# Changing a nanobody against CowN, variant by variant

The target was the N(2)-fixation sustaining protein CowN from Rhodopseudomonas palustris.

Target sequence: MSASFDRYVSFQHCDWEGRSERVMQRLQRHVEAAENPFWAYFAQKRAELRDKQGLDDLRILHNYLPTLRELLEDNGDLETLEMLEDLEANLM

Starting nanobody, numbered sequentially rather than by an antibody scheme: QLQLVESGGGLVQAGGSLRLSCTASGSTSYAGWFRQGPGKEREFVAVISRTGGNTYYVDSVKGRFTISRDNAKNTLYLQMNSLKSEDTAVYYCAANLSRGSGRQYWGKGTRVTVSS

A model of the two together, with the target as the first chain:
């Protein structure tokens, strides 16, 4: 009854799922380039967490936030970093 | 240009322990260990952040292996405990430069053989 409608309304107001997916799409460039040993781990773990545990991308990003922030700074991908930081600020 | 040299491999009995080292010719950002068993593809083992504050492991080694680093010595370590025959592999160190070139470098590897 209300659970489905509430999730739909909450998604439209916060757009956290869509924003999380956009960040993941941008991170895919780094995964494919294999420029840092962390990306091999991250790609594998995201697939496992989504497929086996049902975690959404927002929670996955939150779990790795300190590492993602550091790597995006090091790579100079400041646009993705800004998107990630904005997503974090809206979750608080 | 970054050079990585692994050491510490050898023959060890199952249940035993071994510590691998990887010495870098300069400062590194994220650094990690990969391994390639006989007839297998190279696989991720562990990764550690620049400061050592974050570590991540493949599930099959969690609780048995510990990655660490000593940045004053530009050295990465992998402490391997409770070794199993399936841990037999050539272990490779990988890292990128601290200043964010984005380029990943590899060592030549060190062989670990776990016998029963």
């Amino acid at each position: 009854m209300s659970a489905s409608f509430d999730r739909y309304v909450s998604f439209q107001h916060c757009d956290w799922e869509g924003r999380s997916e956009r960040v993941m799409q941008r991170l895919q460039r780094h995964v494919e380039a294999a420029e840092n040993p962390f990306w091999a781990y991250f790609a594998q773990k995201r697939a496992e967490l989504r497929d086996k545990q049902g975690l959404d991308d927002l929670r996955i990003l939150h779990n790795y936030l300190p590492t993602l922030r550091e790597l995006l700074e090091d790579n100079g991908d400041l646009e993705t970093l800004e998107m990630l930081e904005d997503l974090e600020a809206n979750l608080m | 240009q970054l050079q990585l040299v692994e050491s510490g491999g050898g023959l060890v009995q199952a249940g035993g322990s071994l510590r691998l080292s990887c010495t870098a010719s300069g400062s590194t950002s994220y650094a990690g260990w990969f391994r390639q068993g006989p007839g297998k593809e190279r696989e991720f083992v562990a990764v550690i952040s620049r400061t050592g504050g974050n570590t991540y492991y493949v599930d099959s080694v969690k609780g048995r292996f510990t990655i660490s680093r000593d940045n004053a010595k530009n050295t990465l370590y992998l402490q391997m405990n409770s070794l199993k025959s399936e841990d037999t592999a050539v272990y490779y160190c990988a890292a990128n430069l601290s200043r964010g070139s984005g380029r990943q470098y590899w060592g030549k590897g060190t062989r670990v053989t776990v016998s029963s």

All structures here were computer models, and the binding outcomes drawn from them were predictions, not measurements.

## Variant 1: Y56M and N96Y

The binder's Tyr56, just past CDR2, lay against target Phe38, Tyr41 and Tyr64 and hydrogen-bonded to Thr67. Its Asn96, in CDR3, hydrogen-bonded to target Asn36. Together, the Y56M and N96Y substitutions probably reduced predicted affinity, so the starting design remained the running best. The model could not place this variant reliably. Losing either residue's interactions could have been responsible.

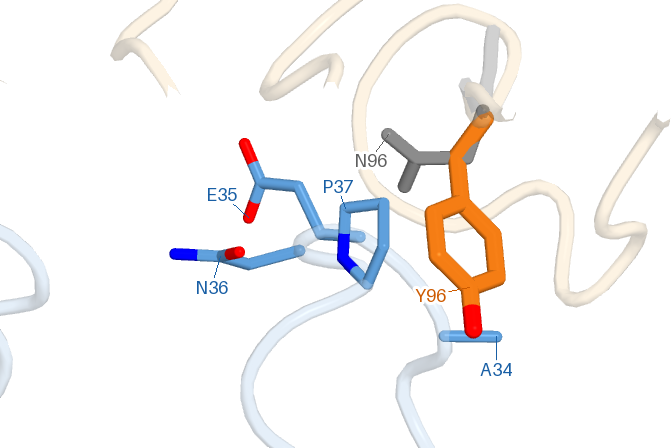
N96Y near target Ala34, Glu35, Asn36 and Pro37, with the old binder laid onto the new pose and the old side chain gray, the new one orange and target residues blue. These views use one predicted model apiece and draw its polar contacts as dashes; a bond that most other predictions lack is treated as absent in the text.

## Variant 2: Y56F and G102Y

Y56F kept the binder's ring but removed the hydroxyl suited to bonding with target Thr67. G102Y enlarged a CDR3 glycine that grazed target Glu35 and Asn75. Put simply, the prediction was that this pair probably made the binder stick less tightly. No dependable pose emerged, and the missing hydroxyl could not be separated from the added bulk as a cause.

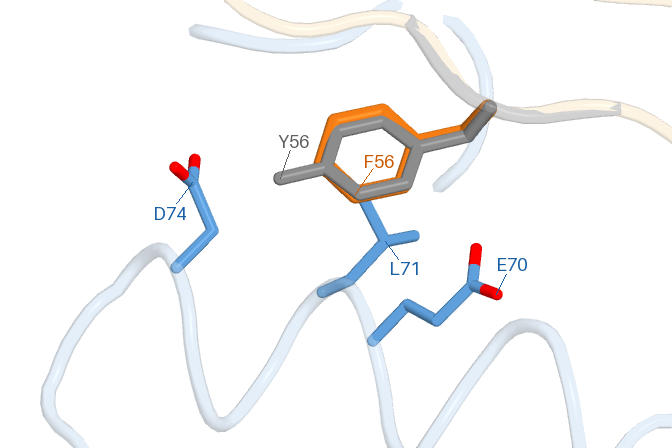
Y56F near target Glu70, Leu71 and Asp74, with the old binder overlaid on the new pose.

## Variant 3: V47I

V47I added a carbon to binder Val47, a framework residue resting on target Pro37 and Phe38. With this change included, the binder was judged likely to underperform the running best in predicted binding. Its placement was uncertain, but the space against this target helix may have been too snug for isoleucine.

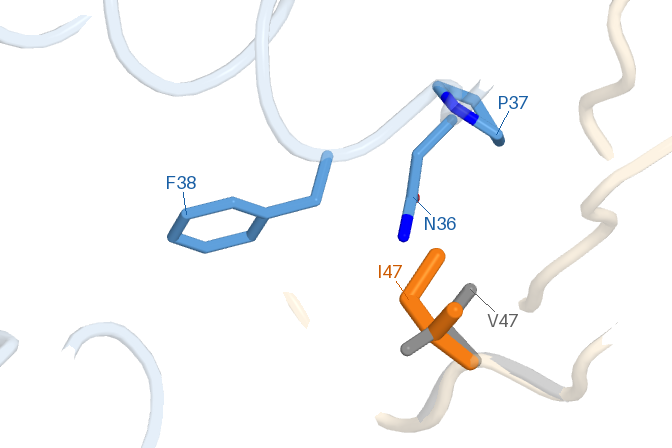
V47I beside target Asn36, Pro37 and Phe38, with the old binder overlaid on the new pose.

## Variant 4: N96L

N96L replaced binder Asn96, the hydrogen-bond partner of target Asn36, with a nonpolar residue of similar size. The substitution reduced predicted affinity for the target. The new contacts could not be trusted, but leucine's side chain cannot hydrogen-bond, which suggested that the polar amide mattered.

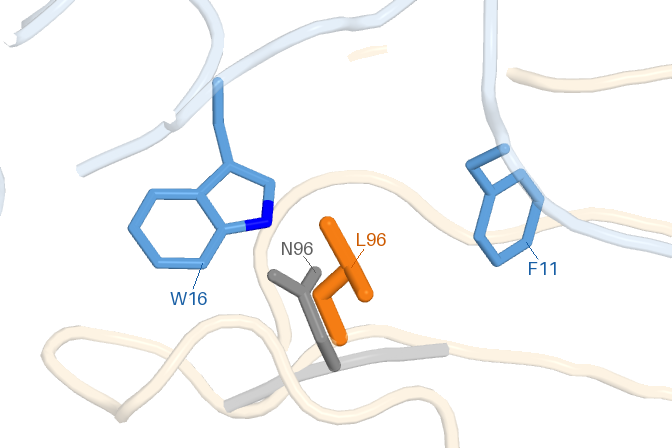
N96L with target Phe11 and Trp16, the old binder superimposed on the new pose.

## Variant 5: Y30L

Y30L altered CDR1, where binder Tyr30 pressed against target Asn36, Thr67 and Leu71 and hydrogen-bonded to Glu70. In plain terms, this binder was expected to stick less tightly. The model settled on no clear arrangement. Leucine may have kept awkward bulk at this partly polar site while offering neither a flat ring nor a hydroxyl in return.

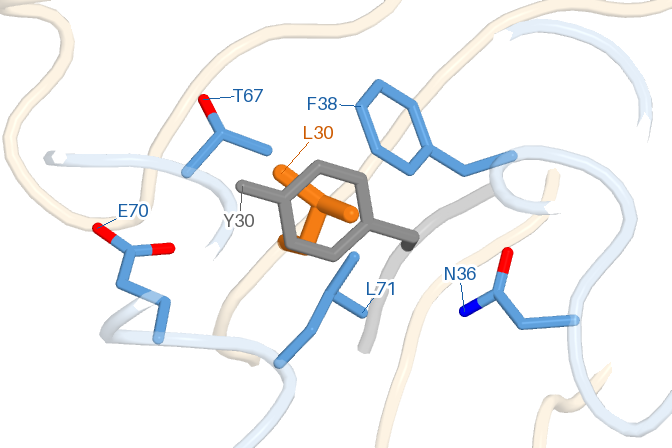
Y30L among target Asn36, Phe38, Thr67, Glu70 and Leu71.

## Variant 6: R103K

R103K preserved the positive charge of binder Arg103, a CDR3 residue that only brushed target Glu35. As long as it carried R103K, the binder would probably trail the running best, according to the prediction. Its pose was unresolved, and so faint an original contact did not explain the result.

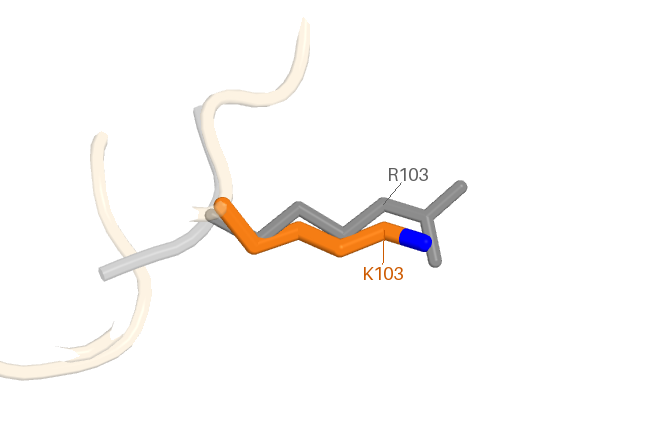
R103K, with the old binder overlaid on the new pose and no target residue close enough to draw.

## Variant 7: R50M

R50M removed the charge from binder Arg50 in CDR2, which had no consistent contact with the target. The substitution lowered computed affinity, and no reliable complex was found. The contacts gave no explanation, although a positive charge might have helped near acidic parts of the target.

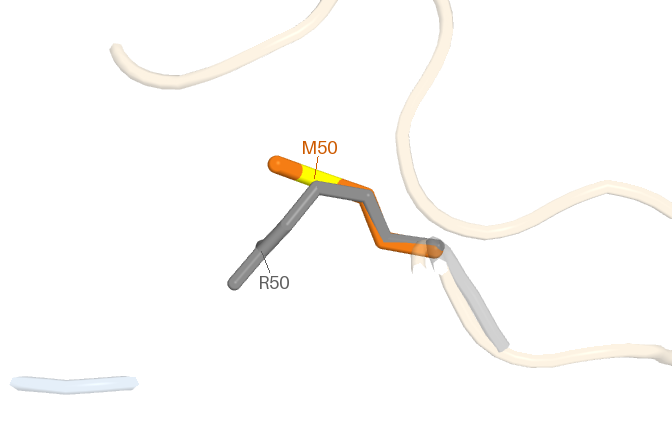
R50M, with the old binder superimposed on the new pose and no target residue within drawing distance.

## Variant 8: Y30K

Y30K put a flexible, positive side chain where binder Tyr30 had touched target Asn36, Thr67, Glu70 and Leu71. Simply put, the modelled binder probably held on less tightly. Lysine might seem a natural partner for Glu70, but no trustworthy pose supported that pairing. Like leucine, it may have occupied space without reproducing tyrosine's fit.

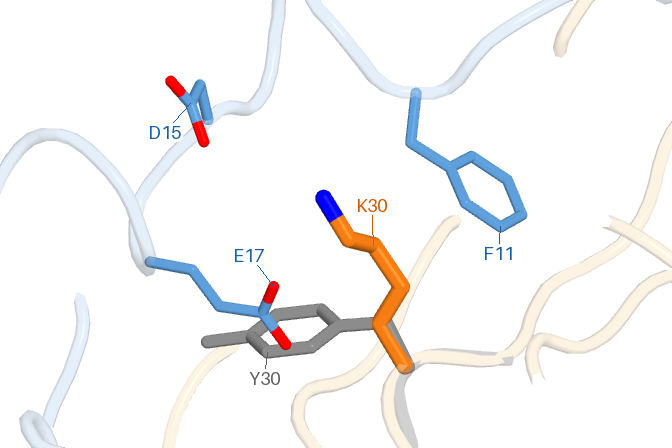
Y30K with target Phe11, Asp15 and Glu17, the old binder overlaid on the new pose.

## Variant 9: S29G

S29G removed the side chain of binder Ser29, a CDR1 residue without lasting target contact. With S29G included, the binder was predicted to outbind the running best, and it took over that role. Gly29 made no steady contact either, but neighbouring Tyr30 now also reached target Phe38. Glycine permits backbone angles that other residues resist, so it may have let the loop settle more comfortably.

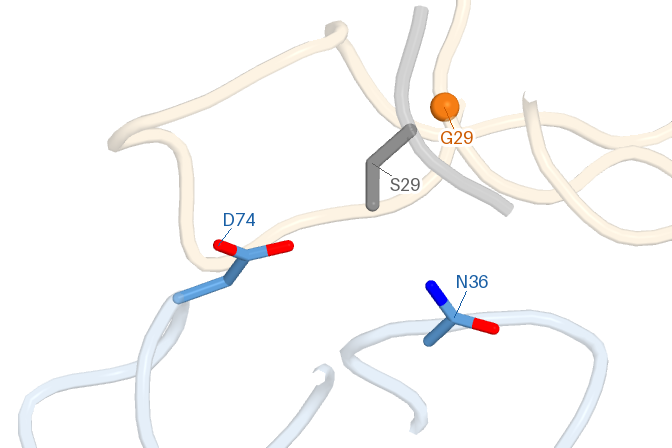
S29G with target Asn36 and Asp74.

## Variant 10: Y30L and G102P

With Gly29 carried forward, Y30L replaced the binder ring that met target Asn36, Phe38, Thr67, Glu70 and Leu71. G102P stiffened CDR3 where it skimmed target Glu35. These substitutions greatly reduced predicted affinity and left the binding geometry unclear. Leucine had already fared poorly alone, and proline may have added backbone strain.

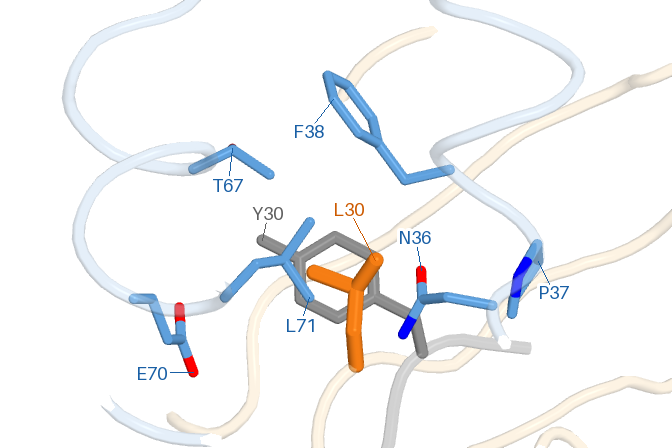
Y30L among target Asn36, Pro37, Phe38, Thr67, Glu70 and Leu71.

## Variant 11: V47F and S98H

V47F placed a ring where binder Val47 met target Pro37 and Phe38, while S98H changed a CDR3 serine with no stable target contact. In short, the pair was predicted to make the binder stick far less tightly. No convincing pose was obtained. Crowding at position 47 would agree with the isoleucine result, though histidine could also have contributed.

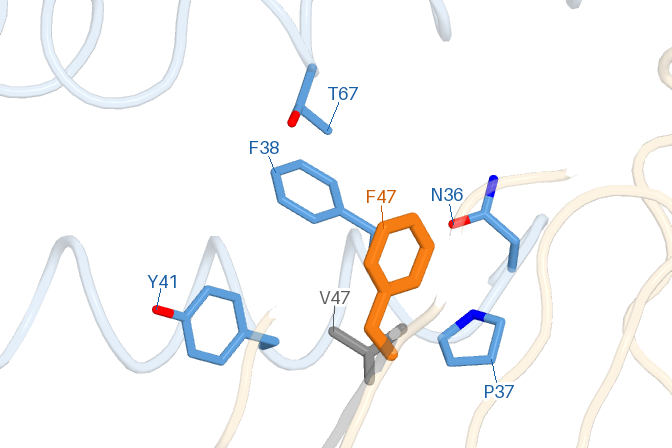
V47F beside target Asn36, Pro37, Phe38, Tyr41 and Thr67.

## Variant 12: A94Y and G102K

A94Y enlarged binder Ala94, at the base of CDR3, which lightly touched target Pro37. G102K added a positive charge near target Glu35. Carrying both, the binder was expected to fall far short of the running best. It could not be positioned with confidence. Tyrosine may have crowded Pro37, but that change was not tested alone.

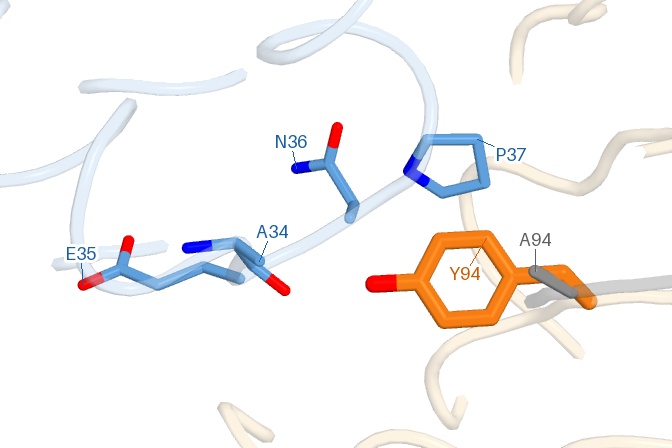
A94Y near target Ala34, Glu35, Asn36 and Pro37.

## Variant 13: Q104E

Binder Gln104, in CDR3, lay against target Ala34 and Pro37, and Q104E gave it a negative charge with little difference in shape. The substitution sharply reduced predicted affinity. Although the pose was unreliable, a plausible reason was the cost of burying a charge against nonpolar residues, perhaps compounded by repulsion from target Glu35.

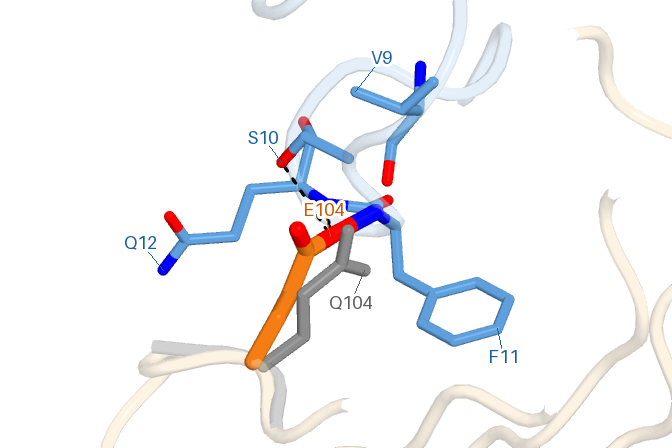
Q104E with target Val9, Ser10, Phe11 and Gln12, the old binder overlaid on the new pose.

## Variant 14: G102K

G102K alone replaced the binder glycine that grazed target Glu35. Put simply, it made the modelled binder stick less tightly. Lys102 did rest against Glu35 and form a salt bridge, but the whole binder shifted. Its Tyr30 lost packing with target Phe38 and Thr67 and traded its hydrogen bond to Glu70 for one to Asp74, while binder Glu41 bonded to target Gln44. The new interactions apparently did not repay the disturbance.

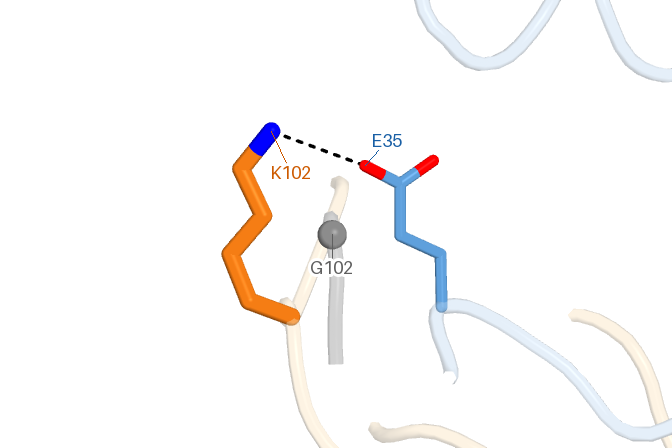
G102K beside target Glu35.

## Variant 15: Y30A

Y30A cut binder Tyr30 back to a methyl group, removing the ring that spanned target Asn36, Phe38, Thr67, Glu70 and Leu71. With this change, the binder was predicted to track the running best closely, and it was not adopted.

Ala30 touched only target Asn36, and binder Gln104 lost contact with target Ala34. However, binder Val47 reached target Tyr41, and binder Arg50 gained packing and a backbone hydrogen bond with target Glu70. Alanine, unlike leucine or lysine, may have left room for this compensation.

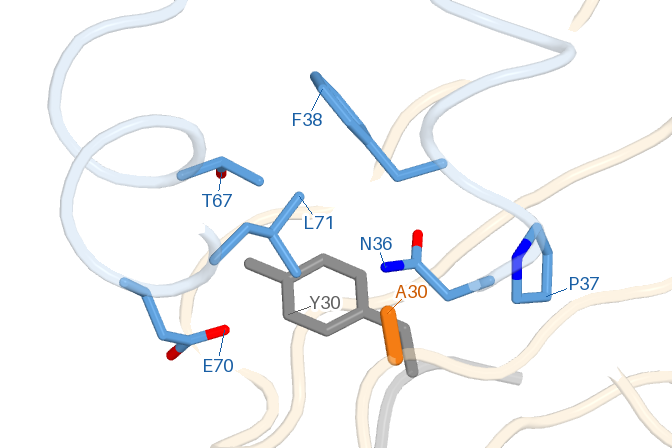
Y30A among target Asn36, Pro37, Phe38, Thr67, Glu70 and Leu71.

## Variant 16: N54Q and Q104L

N54Q lengthened a CDR2 residue that brushed target Thr67, and Q104L made the binder side chain on target Ala34 and Pro37 nonpolar. The substitutions enhanced predicted affinity, and both joined Gly29 in the running best.

Gln54 still only skimmed Thr67, while Leu104 nestled against target Asn36 and Pro37. Binder Tyr30 gained packing with target Pro37, as did binder Tyr56 with target Thr67. Leucine plausibly suited proline's nonpolar ring where glutamate had not, but neither change could be credited alone.

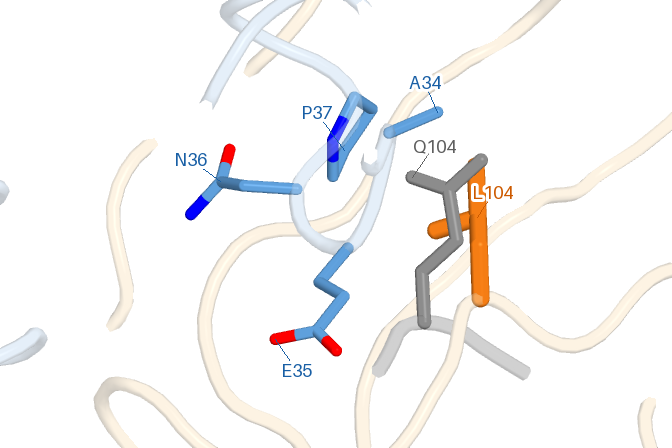
Q104L beside target Ala34, Glu35, Asn36 and Pro37.

## Variant 17: Y30A

Y30A was now made alongside Gln54 and Leu104, in a binder whose Tyr30 touched target Asn36, Pro37, Phe38, Thr67 and Leu71 and hydrogen-bonded to Glu70. In plain terms, the change was predicted to make this binder stick more tightly, and it was carried forward.

Ala30 made a backbone hydrogen bond with target Asn36. Binder Arg50 again gained packing and a backbone hydrogen bond with target Glu70, and now also lay against Asp74. Removing the ring may have opened this acidic patch to arginine. A change that had been neutral in one background thus helped in another.

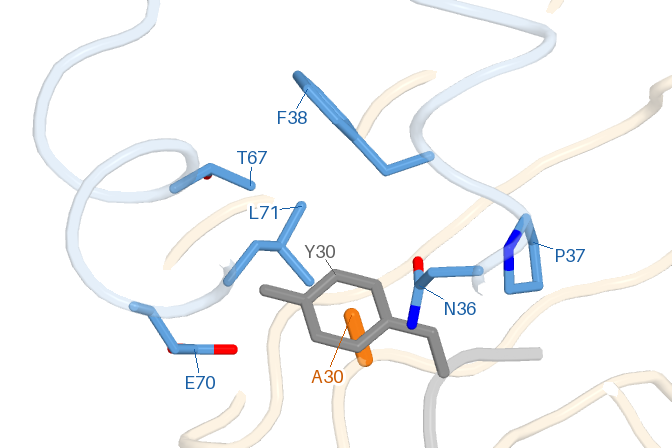
Y30A with target Asn36, Pro37, Phe38, Thr67, Glu70 and Leu71.

## Variant 18: T51Y

T51Y enlarged binder Thr51, a CDR2 residue in glancing contact with target Glu70. With T51Y included, the binder was expected to roughly match the running best, so the change was not kept. Tyr51 found no steady partner. Binder Arg99 gained a backbone hydrogen bond with target Asp74, and binder Leu104 reached target Ala34, but binder Arg50 lost its packing against Glu70 and Asp74. The gains and losses seemed to cancel.

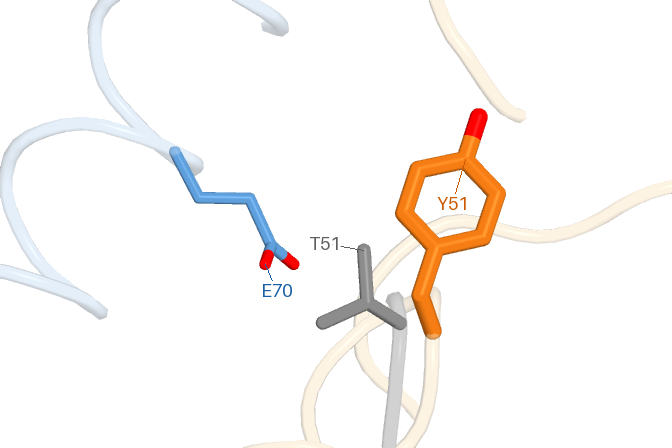
T51Y near target Glu70.

## What this target wants from a binder

The overall best was variant 17, which combined S29G, Y30A, N54Q and Q104L. It had a confidently modelled interface and was predicted to bind far better than the starting design.

Final sequence: QLQLVESGGGLVQAGGSLRLSCTASGSTGAAGWFRQGPGKEREFVAVISRTGGQTYYVDSVKGRFTISRDNAKNTLYLQMNSLKSEDTAVYYCAANLSRGSGRLYWGKGTRVTVSS

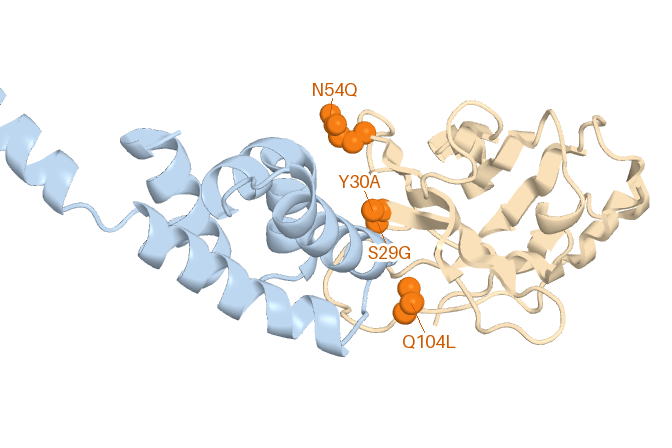
The final complex, with the target pale blue, the binder pale orange and the side chains that differ from the start shown as orange spheres.

The predictions favored a nonpolar core over the target's helical surface. Binder Phe34, Val47 and Leu104 gathered around target Pro37, binder Phe44 met target Tyr41, and binder Tyr56 covered target Phe38, Tyr41 and Tyr64. Position 47 appeared to need a compact side chain, and position 104 an uncharged one.

Around that core, they favored matched polar groups. Binder Asn96 and Ala30 hydrogen-bonded with target Asn36, the latter through the backbone, and binder Tyr56 with target Thr67. Salt bridges joined binder Arg50 to target Asp74 and binder Asp59 to target Lys45. Glycine suited binder position 29, and alanine outdid tyrosine at position 30 once Gln54 and Leu104 were present.

The predictions argued against leucine at binder positions 30 or 96, methionine at 50, a negative charge at 104 and, probably, lysine at 30 or 103 and extra bulk at 47. Every variant that replaced Gly102 also fared worse or probably worse, even the one that gained a salt bridge, so a new contact was best judged by its effect on the whole interface.